# Changes to a two-helix minibinder against ribosomal protein uL18

The target was large ribosomal subunit protein uL18 from the Microgenomates group.

Target sequence: MKKATKKTVKNYKRNRVVVFRSNQHIYVQIIDDSKGATLVSASDHEIKGTKNTEAQKLQETQKMQIARMVGKLLAEKAKKQKVGKAYFDRRGYKYHGRIKALAEGAREEGLDF

Starting binder sequence: SEEEIIEEAKKIIRNYKKDSKEMIDFLVESIKNMLKSGKATEEDIEDSINWVLKMLRYFLEEAINELLYLLRKRKQ

Predicted starting complex, target first:
């Protein structure tokens, strides 16, 4: 008899930050959990970071810096699209390294989560 | 050595396959969630597919460039 839509009490429209990380790549999306669709996305391919340089590659520091820049880019896109609060889903990923750097970059740029 | 080149090429391909599989698995799960919600439009689904296709092209292009670089290194 209840006319409530999807019923469960915590049926909030939450935006969720989902991160993918591989040996060479990191990318992220914000998903509207109410419909499952992606609102914005960012990836390391969009970062004009030249990995030239000397640190060459041995650098976890460069990978982490790129991850931070991806987080900042995500936050910039989220603001342009008026994406509000988001939830960082870290239960599927360990919160360290590049994942942590991305989250910090996004927060530094103003993404609320 | 040839063995080192072959080993490195295998690593490049293995990374490409792993990255691509994870991306495809994510797309499948996203489509399932969108269909289950009943609120996603066809455009939402198409955007997700197109984004993943773009990422897969990026992964492939990177793998190819790495392989070509490896071969050029041999010529020296």
């Amino acid at each position: 008899m209840k006319k409530a839509t999807k019923k469960t009490v915590k049926n909030y429209k939450r935006n969720r930050v989902v991160v993918f990380r591989s040996n060479q790549h990191i990318y992220v999306q914000i998903i509207d959990d109410s419909k499952g669709a992606t609102l914005v996305s960012a990836s390391d391919h969009e970062i004009k970071g030249t990995k030239n340089t000397e640190a060459q590659k041995l650098q976890e520091t460069q990978k982490m810096q790129i991850a931070r820049m991806v987080g900042k880019l995500l936050a910039e896109k989220a603001k342009k699209q008026k994406v509000g609060k988001a939830y960082f889903d870290r239960r599927g990923y360990k919160y360290h390294g590049r994942i942590k750097a991305l989250a910090e970059g996004a927060r530094e740029e103003g993404l609320d989560f | 050595s040839e063995e080192e080149i072959i080993e490195e090429a295998k690593k490049i391909i293995r990374n490409y396959k792993k990255d691509s599989k994870e991306m495809i698995d994510f797309l499948v799960e996203s489509i399932k969630n969108m269909l289950k919600s009943g609120k996603a439009t066809e455009e939402d689904i198409e955007d997700s597919i197109n984004w993943v296709l773009k990422m897969l092209r990026y992964f492939l292009e990177e793998a190819i460039n790495e392989l070509l670089y490896l071969l050029r290194k041999r010529k020296q």

No binding was measured, and all structures and effects described here were predicted.

## Around target Q24 and Q29

When S48Q+E66Q was applied to helix 2 of the starting binder, predicted contact with the target strengthened. S48 had only grazed target T38, whereas the longer Q48 hydrogen-bonded to target Q29 and T38. Q66 turned a marginal contact with target Q24 into a hydrogen bond. Glutamine's reach and its ability to donate and accept hydrogen bonds probably suited these polar partners, though neither change was tested alone. This design became the parent sequence, the basis for further changes and comparisons.

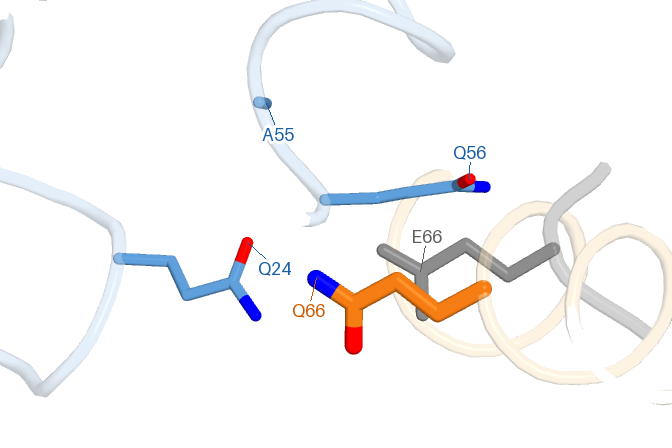
Binder change E66Q is shown near target Q24, A55 and Q56, with the old side chain gray, the new one orange and target residues blue. Here and below, any dashes link polar atoms that lie close in one sampled model; the text follows the consensus of the predictions, so the two can differ.

In the F26K+Q66K variant, the modelled interaction was weakened. F26, in helix 1, had packed against target F20, Q29 and I31. K26 reached F20 and Y27 and hydrogen-bonded to Q29 but left I31, while K66 kept the bond to target Q24. A charged, flexible chain may have covered this largely hydrophobic patch less well than a ring. Like every design that brought no improvement, this one was set aside.

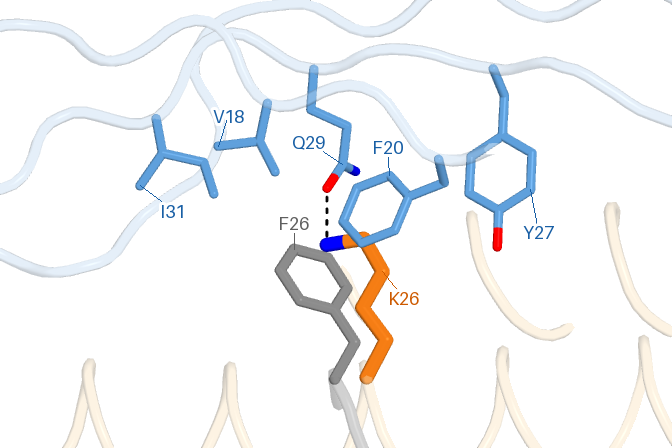
F26K is shown with target V18, F20, Y27, Q29 and I31.

## Helix 1 and the target's loops

Upon E22R+M34Y, the complex was predicted to form far less readily. E22 had made a salt bridge with target R91, whereas R22 bonded to that residue's backbone and lay against target Y93. Y34 lost the methionine's packing on target G36 and A37. The binder shifted, and its S37 and K39 stopped packing against target K35. Either the charge reversal or the bulky ring could have displaced it.

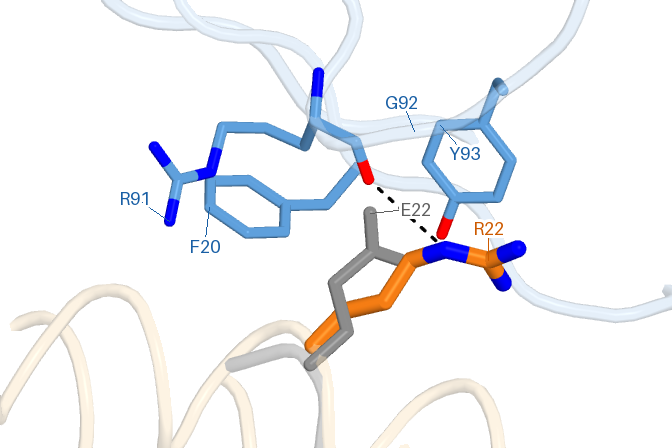
E22R is shown with target F20, R91, G92 and Y93, the old binder overlaid on the new pose.

Against the target, the D19V variant was predicted to perform far worse than the parent sequence. D19 had hydrogen-bonded to target S22, which a valine side chain cannot do, and no reliable binding arrangement emerged. This suggested that the aspartate helped to anchor helix 1.

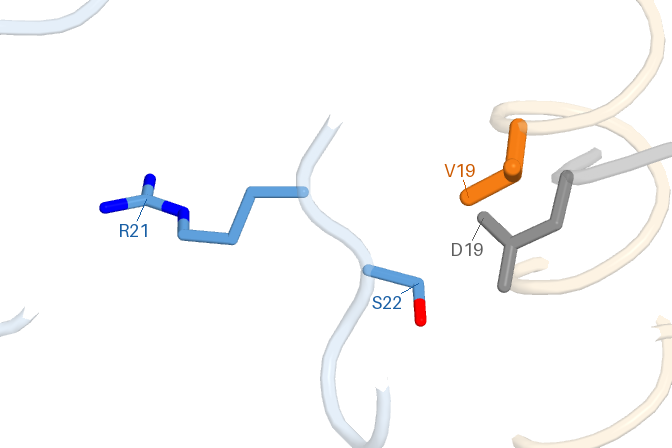
D19V is shown with target R21 and S22.

S30A+M34L made predicted binding much weaker, again leaving the binder's placement uncertain. S30 had brushed target G36, and M34 had rested on G36 and A37. Branched leucine may have fitted this surface less well than flexible methionine, but the loss of the serine hydroxyl could also have mattered.

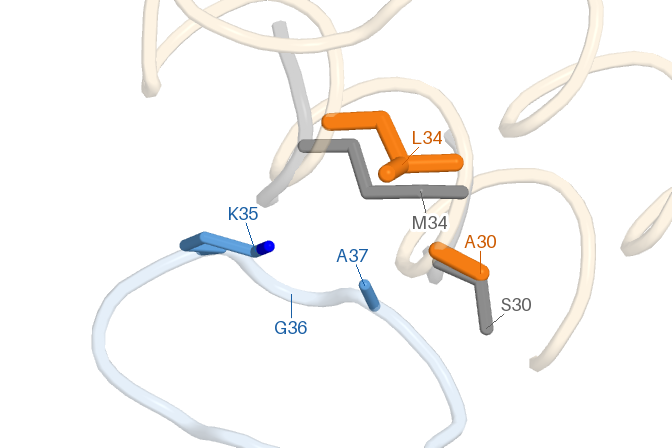
M34L and S30A are shown with target K35, G36 and A37.

Given S30Q+Y69L, expected binding was greatly diminished. Q30 gained a hydrogen bond to the backbone of target G36, and L69 grazed target E54 where the tyrosine had made no lasting contact. Binder Q66 lost its bond to target Q24, but the contacts did not readily explain so large a decline.

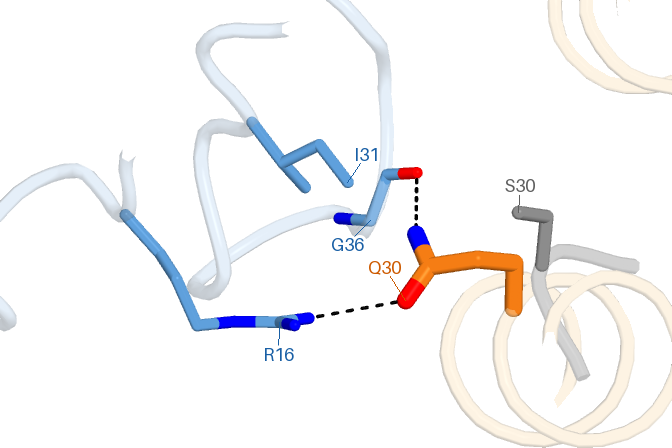
S30Q is shown with target R16, I31 and G36.

When F26K was applied alone, predicted contact with the target weakened. K26 retained target F20 but not Q29 or I31, and the salt bridge from binder E22 to target R91 disappeared. Replacing the ring with lysine was therefore unfavorable even without Q66K, probably because it packed less fully against the strands.

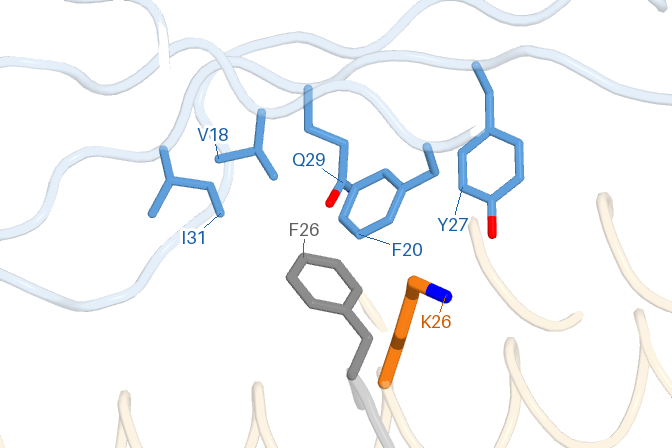
F26K is shown with target V18, F20, Y27, Q29 and I31.

## Around target S22, H25 and R91

In the D19S+Y58R variant, the computed interaction was greatly weakened. The shorter S19 no longer hydrogen-bonded to target S22. Y58, in helix 2, had packed against target H25 and H45, but R58 kept only H45. The binder moved and its E22 lost the salt bridge to target R91, perhaps because both helices had lost a foothold.

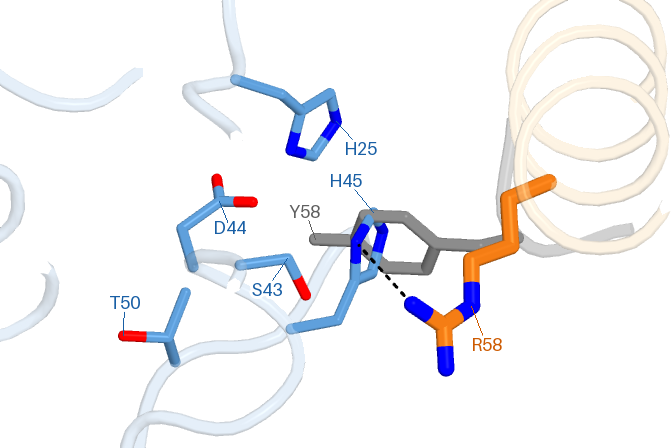
Y58R is shown with target H25, S43, D44, H45 and T50.

Upon F59Y+Y69T, the modelled complex formed less readily. Y59 packed against target H25 and Y27 as the phenylalanine had, with no new hydrogen bond from its hydroxyl. Neither residue at binder position 69 made steady contact. The E22 salt bridge to target R91 was lost while packing grew elsewhere, leaving the cause unclear.

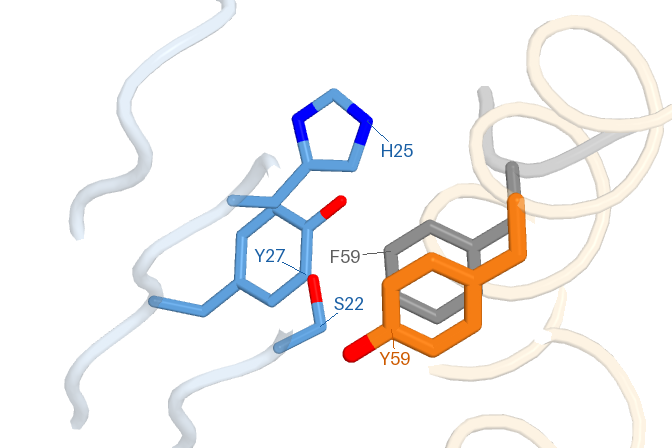
F59Y is shown with target S22, H25 and Y27.

The E22L+D44S variant was predicted to perform worse against the target than the parent sequence. L22 exchanged the salt bridge to target R91 for glancing contacts around target F20. Binder S44 still lay against target A37 and added a bond to the G36 backbone. The binder shifted, however, with F26 leaving target I31 and M34 leaving target A37, and this lost packing may have outweighed the new bond.

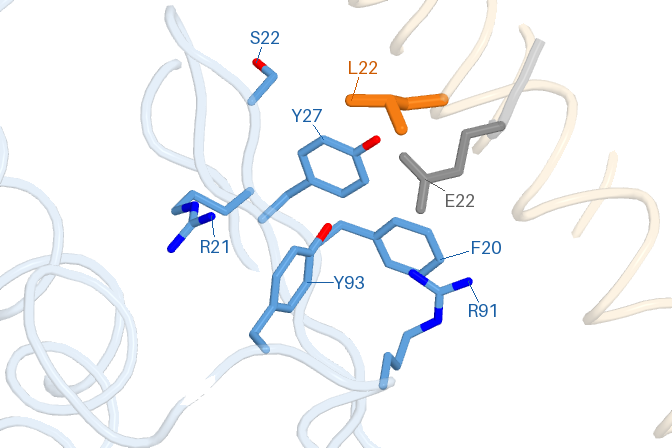
E22L is shown with target F20, R21, S22, Y27, R91 and Y93.

K73E made little difference to predicted binding. Neither side chain touched the target consistently, which probably explained why a charge reversal near the end of helix 2 was tolerated. The change was not kept.

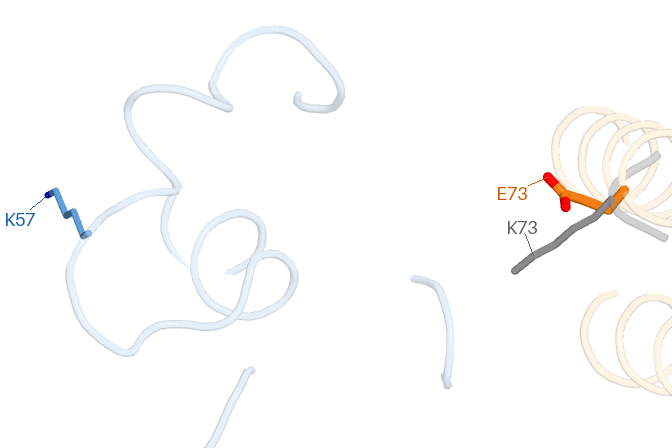
K73E is shown near target K57.

## The strand face and its helical edge

Given W51R, expected binding was improved. W51, in helix 2, had packed against target Y27, Q29 and S41 and hydrogen-bonded to S41. R51 kept a bond to S41 but lay along T38 and V40, where its long aliphatic stem and polar tip may have fitted better. The gain came despite lost contacts from binder E22 to target R91, F26 to target I31 and F59 to target Y27, so the salt bridge appeared dispensable. This design became the parent sequence.

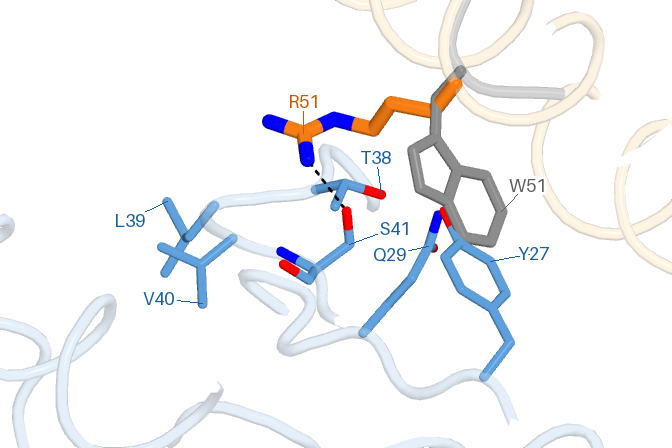
W51R is shown with target Y27, Q29, T38, L39, V40 and S41.

When K11R+M55F was applied, predicted contact with the target weakened sharply. F55 packed against target Y27 and S43 just as M55 had, and binder position 11 had no steady contact before or after. The contacts did not explain the result.

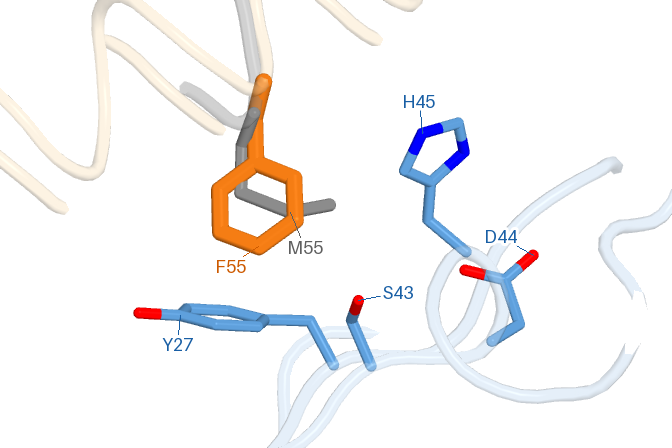
M55F is shown with target Y27, S43, D44 and H45.

In the M23T+E29S variant, the modelled interaction was greatly weakened. M23 had packed against target F20 and Y27, whereas T23 offered only a hydrogen bond to Y27. Binder position 29 lost a faint contact with target R91, and binder E62 came off target H25. Threonine was possibly too short to cover both rings, although its effect was not isolated.

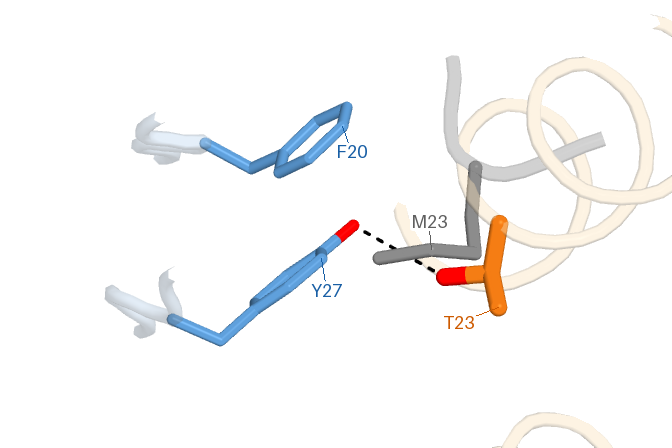
M23T is shown with target F20 and Y27.

Upon D19N+R51K, the complex was predicted to form far less readily. N19 bonded to the backbone of target R21 instead of to S22. K51 lost the arginine's packing on target T38 and V40 and its bond to S41. The binder shifted, breaking a salt bridge between its D44 and target K35. Conservative as they were, neither replacement reproduced the original contacts.

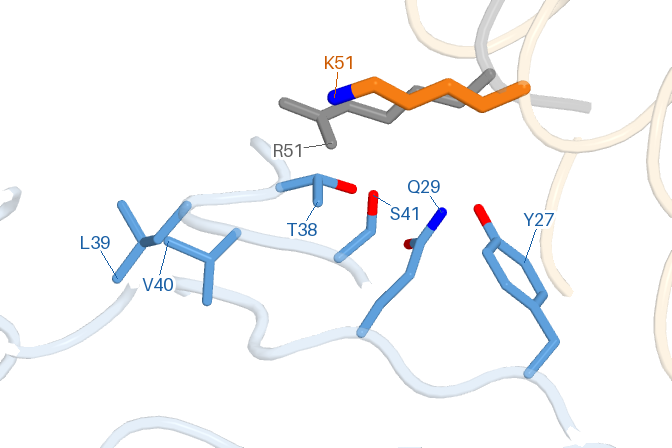
R51K is shown with target Y27, Q29, T38, L39, V40 and S41.

The Y58S variant was computed to perform far worse against the target than the parent sequence. Y58 had packed against target H25, D44 and H45 and hydrogen-bonded to that aspartate, while S58 reached only H45. Binder E62 and Q66 also lost their contacts with target H25 and Q24, suggesting that the ring had steadied this stretch of helix 2.

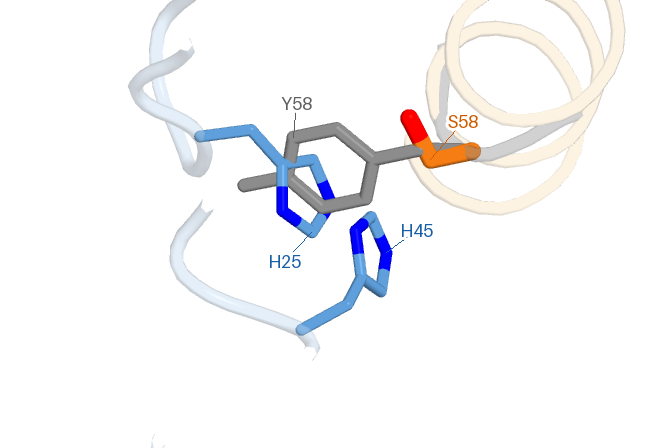
Y58S is shown with target H25 and H45, the old binder overlaid on the new pose.

## Around target R16, I31 and G36

S30N+N33I made predicted binding stronger. Both helix 1 positions had previously only skimmed the target. N30 hydrogen-bonded to target R16 and packed against I31, while I33 packed against target R16 and D33. Binder F26 gained contacts with target Y27 and R91, though binder S37 released target K35. The pair probably seated helix 1 more fully, but their separate contributions were unknown. This design became the parent sequence.

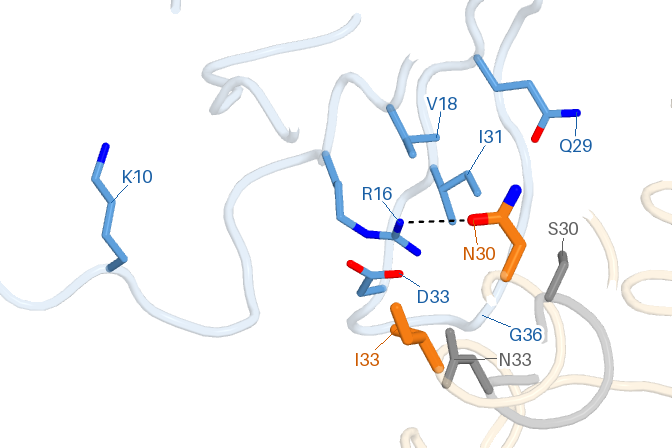
S30N and N33I are shown with target K10, R16, V18, Q29, I31, D33 and G36.

Given M23A+M34F, expected binding was diminished. A23 kept target F20 but lost Y27, while F34 extended the methionine's contact with target G36 to I31 and A37. Polar contacts formed with target K35, but binder I33 left target R16 and M55 left target S43. The added contacts apparently did not compensate for the packing lost.

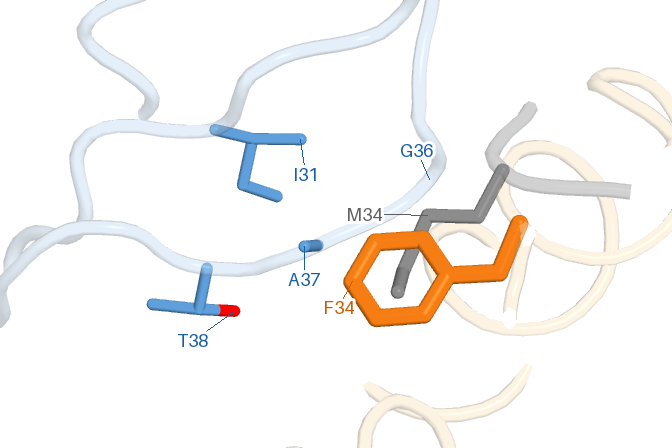
M34F is shown with target I31, G36, A37 and T38.

When Q48K was applied, predicted contact with the target weakened sharply. K48 still hydrogen-bonded to target Q29 and T38 and also reached the G36 backbone. However, binder N30 lost its packing on target I31, and I33 came away from target R16 and D33. The longer, charged side chain may have satisfied its own partners at the expense of helix 1.

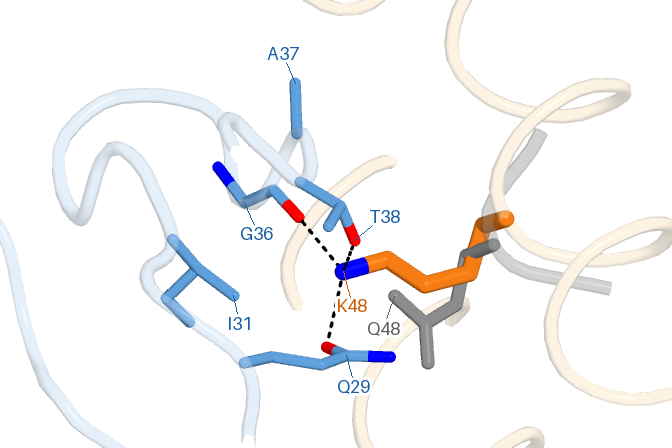
Q48K is shown with target Q29, I31, G36, A37 and T38.

## What the target favored

The best design carried S30N+N33I+S48Q+W51R+E66Q. It was predicted to bind far better than the starting binder, with a confidently modelled interface.

Final binder sequence: SEEEIIEEAKKIIRNYKKDSKEMIDFLVENIKIMLKSGKATEEDIEDQINRVLKMLRYFLEEAINQLLYLLRKRKQ

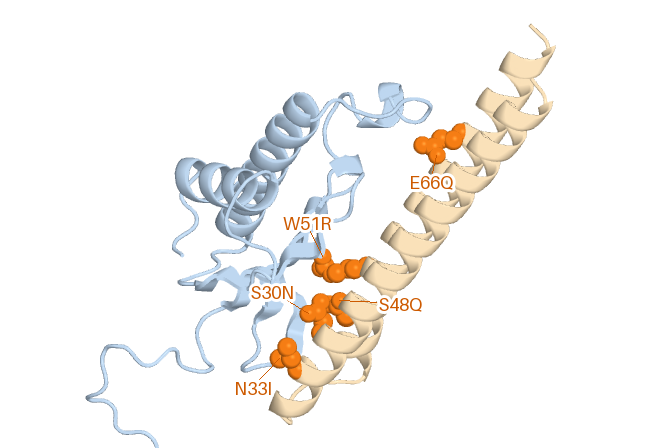
The final complex is shown with the target pale blue, the binder pale orange and the side chains that differ from the start as orange spheres.

On helix 1, the predictions favored aspartate at 19 to bond with target S22 and an aromatic ring at 26 over target V18, F20, Y27 and Q29. They also favored asparagine at 30 paired with isoleucine at 33, against target R16, I31 and D33. Designs that replaced the flexible, hydrophobic M23 or M34 all fared worse, although each carried another change.

On helix 2, they favored neutral glutamine at 48 for target Q29 and T38, arginine at 51 for target T38 and S41, and tyrosine at 58 beside target H45. Binder M55 and F59 supplied further packing against target Y27 and H25, respectively. Q66 was retained, but its bond to target Q24 was absent from the final model.

The clearest changes to avoid, each unfavorable alone in the predictions, were valine at binder position 19, lysine at 26 or 48, and serine at 58. New hydrogen bonds generally brought no predicted benefit when the surrounding packing suffered.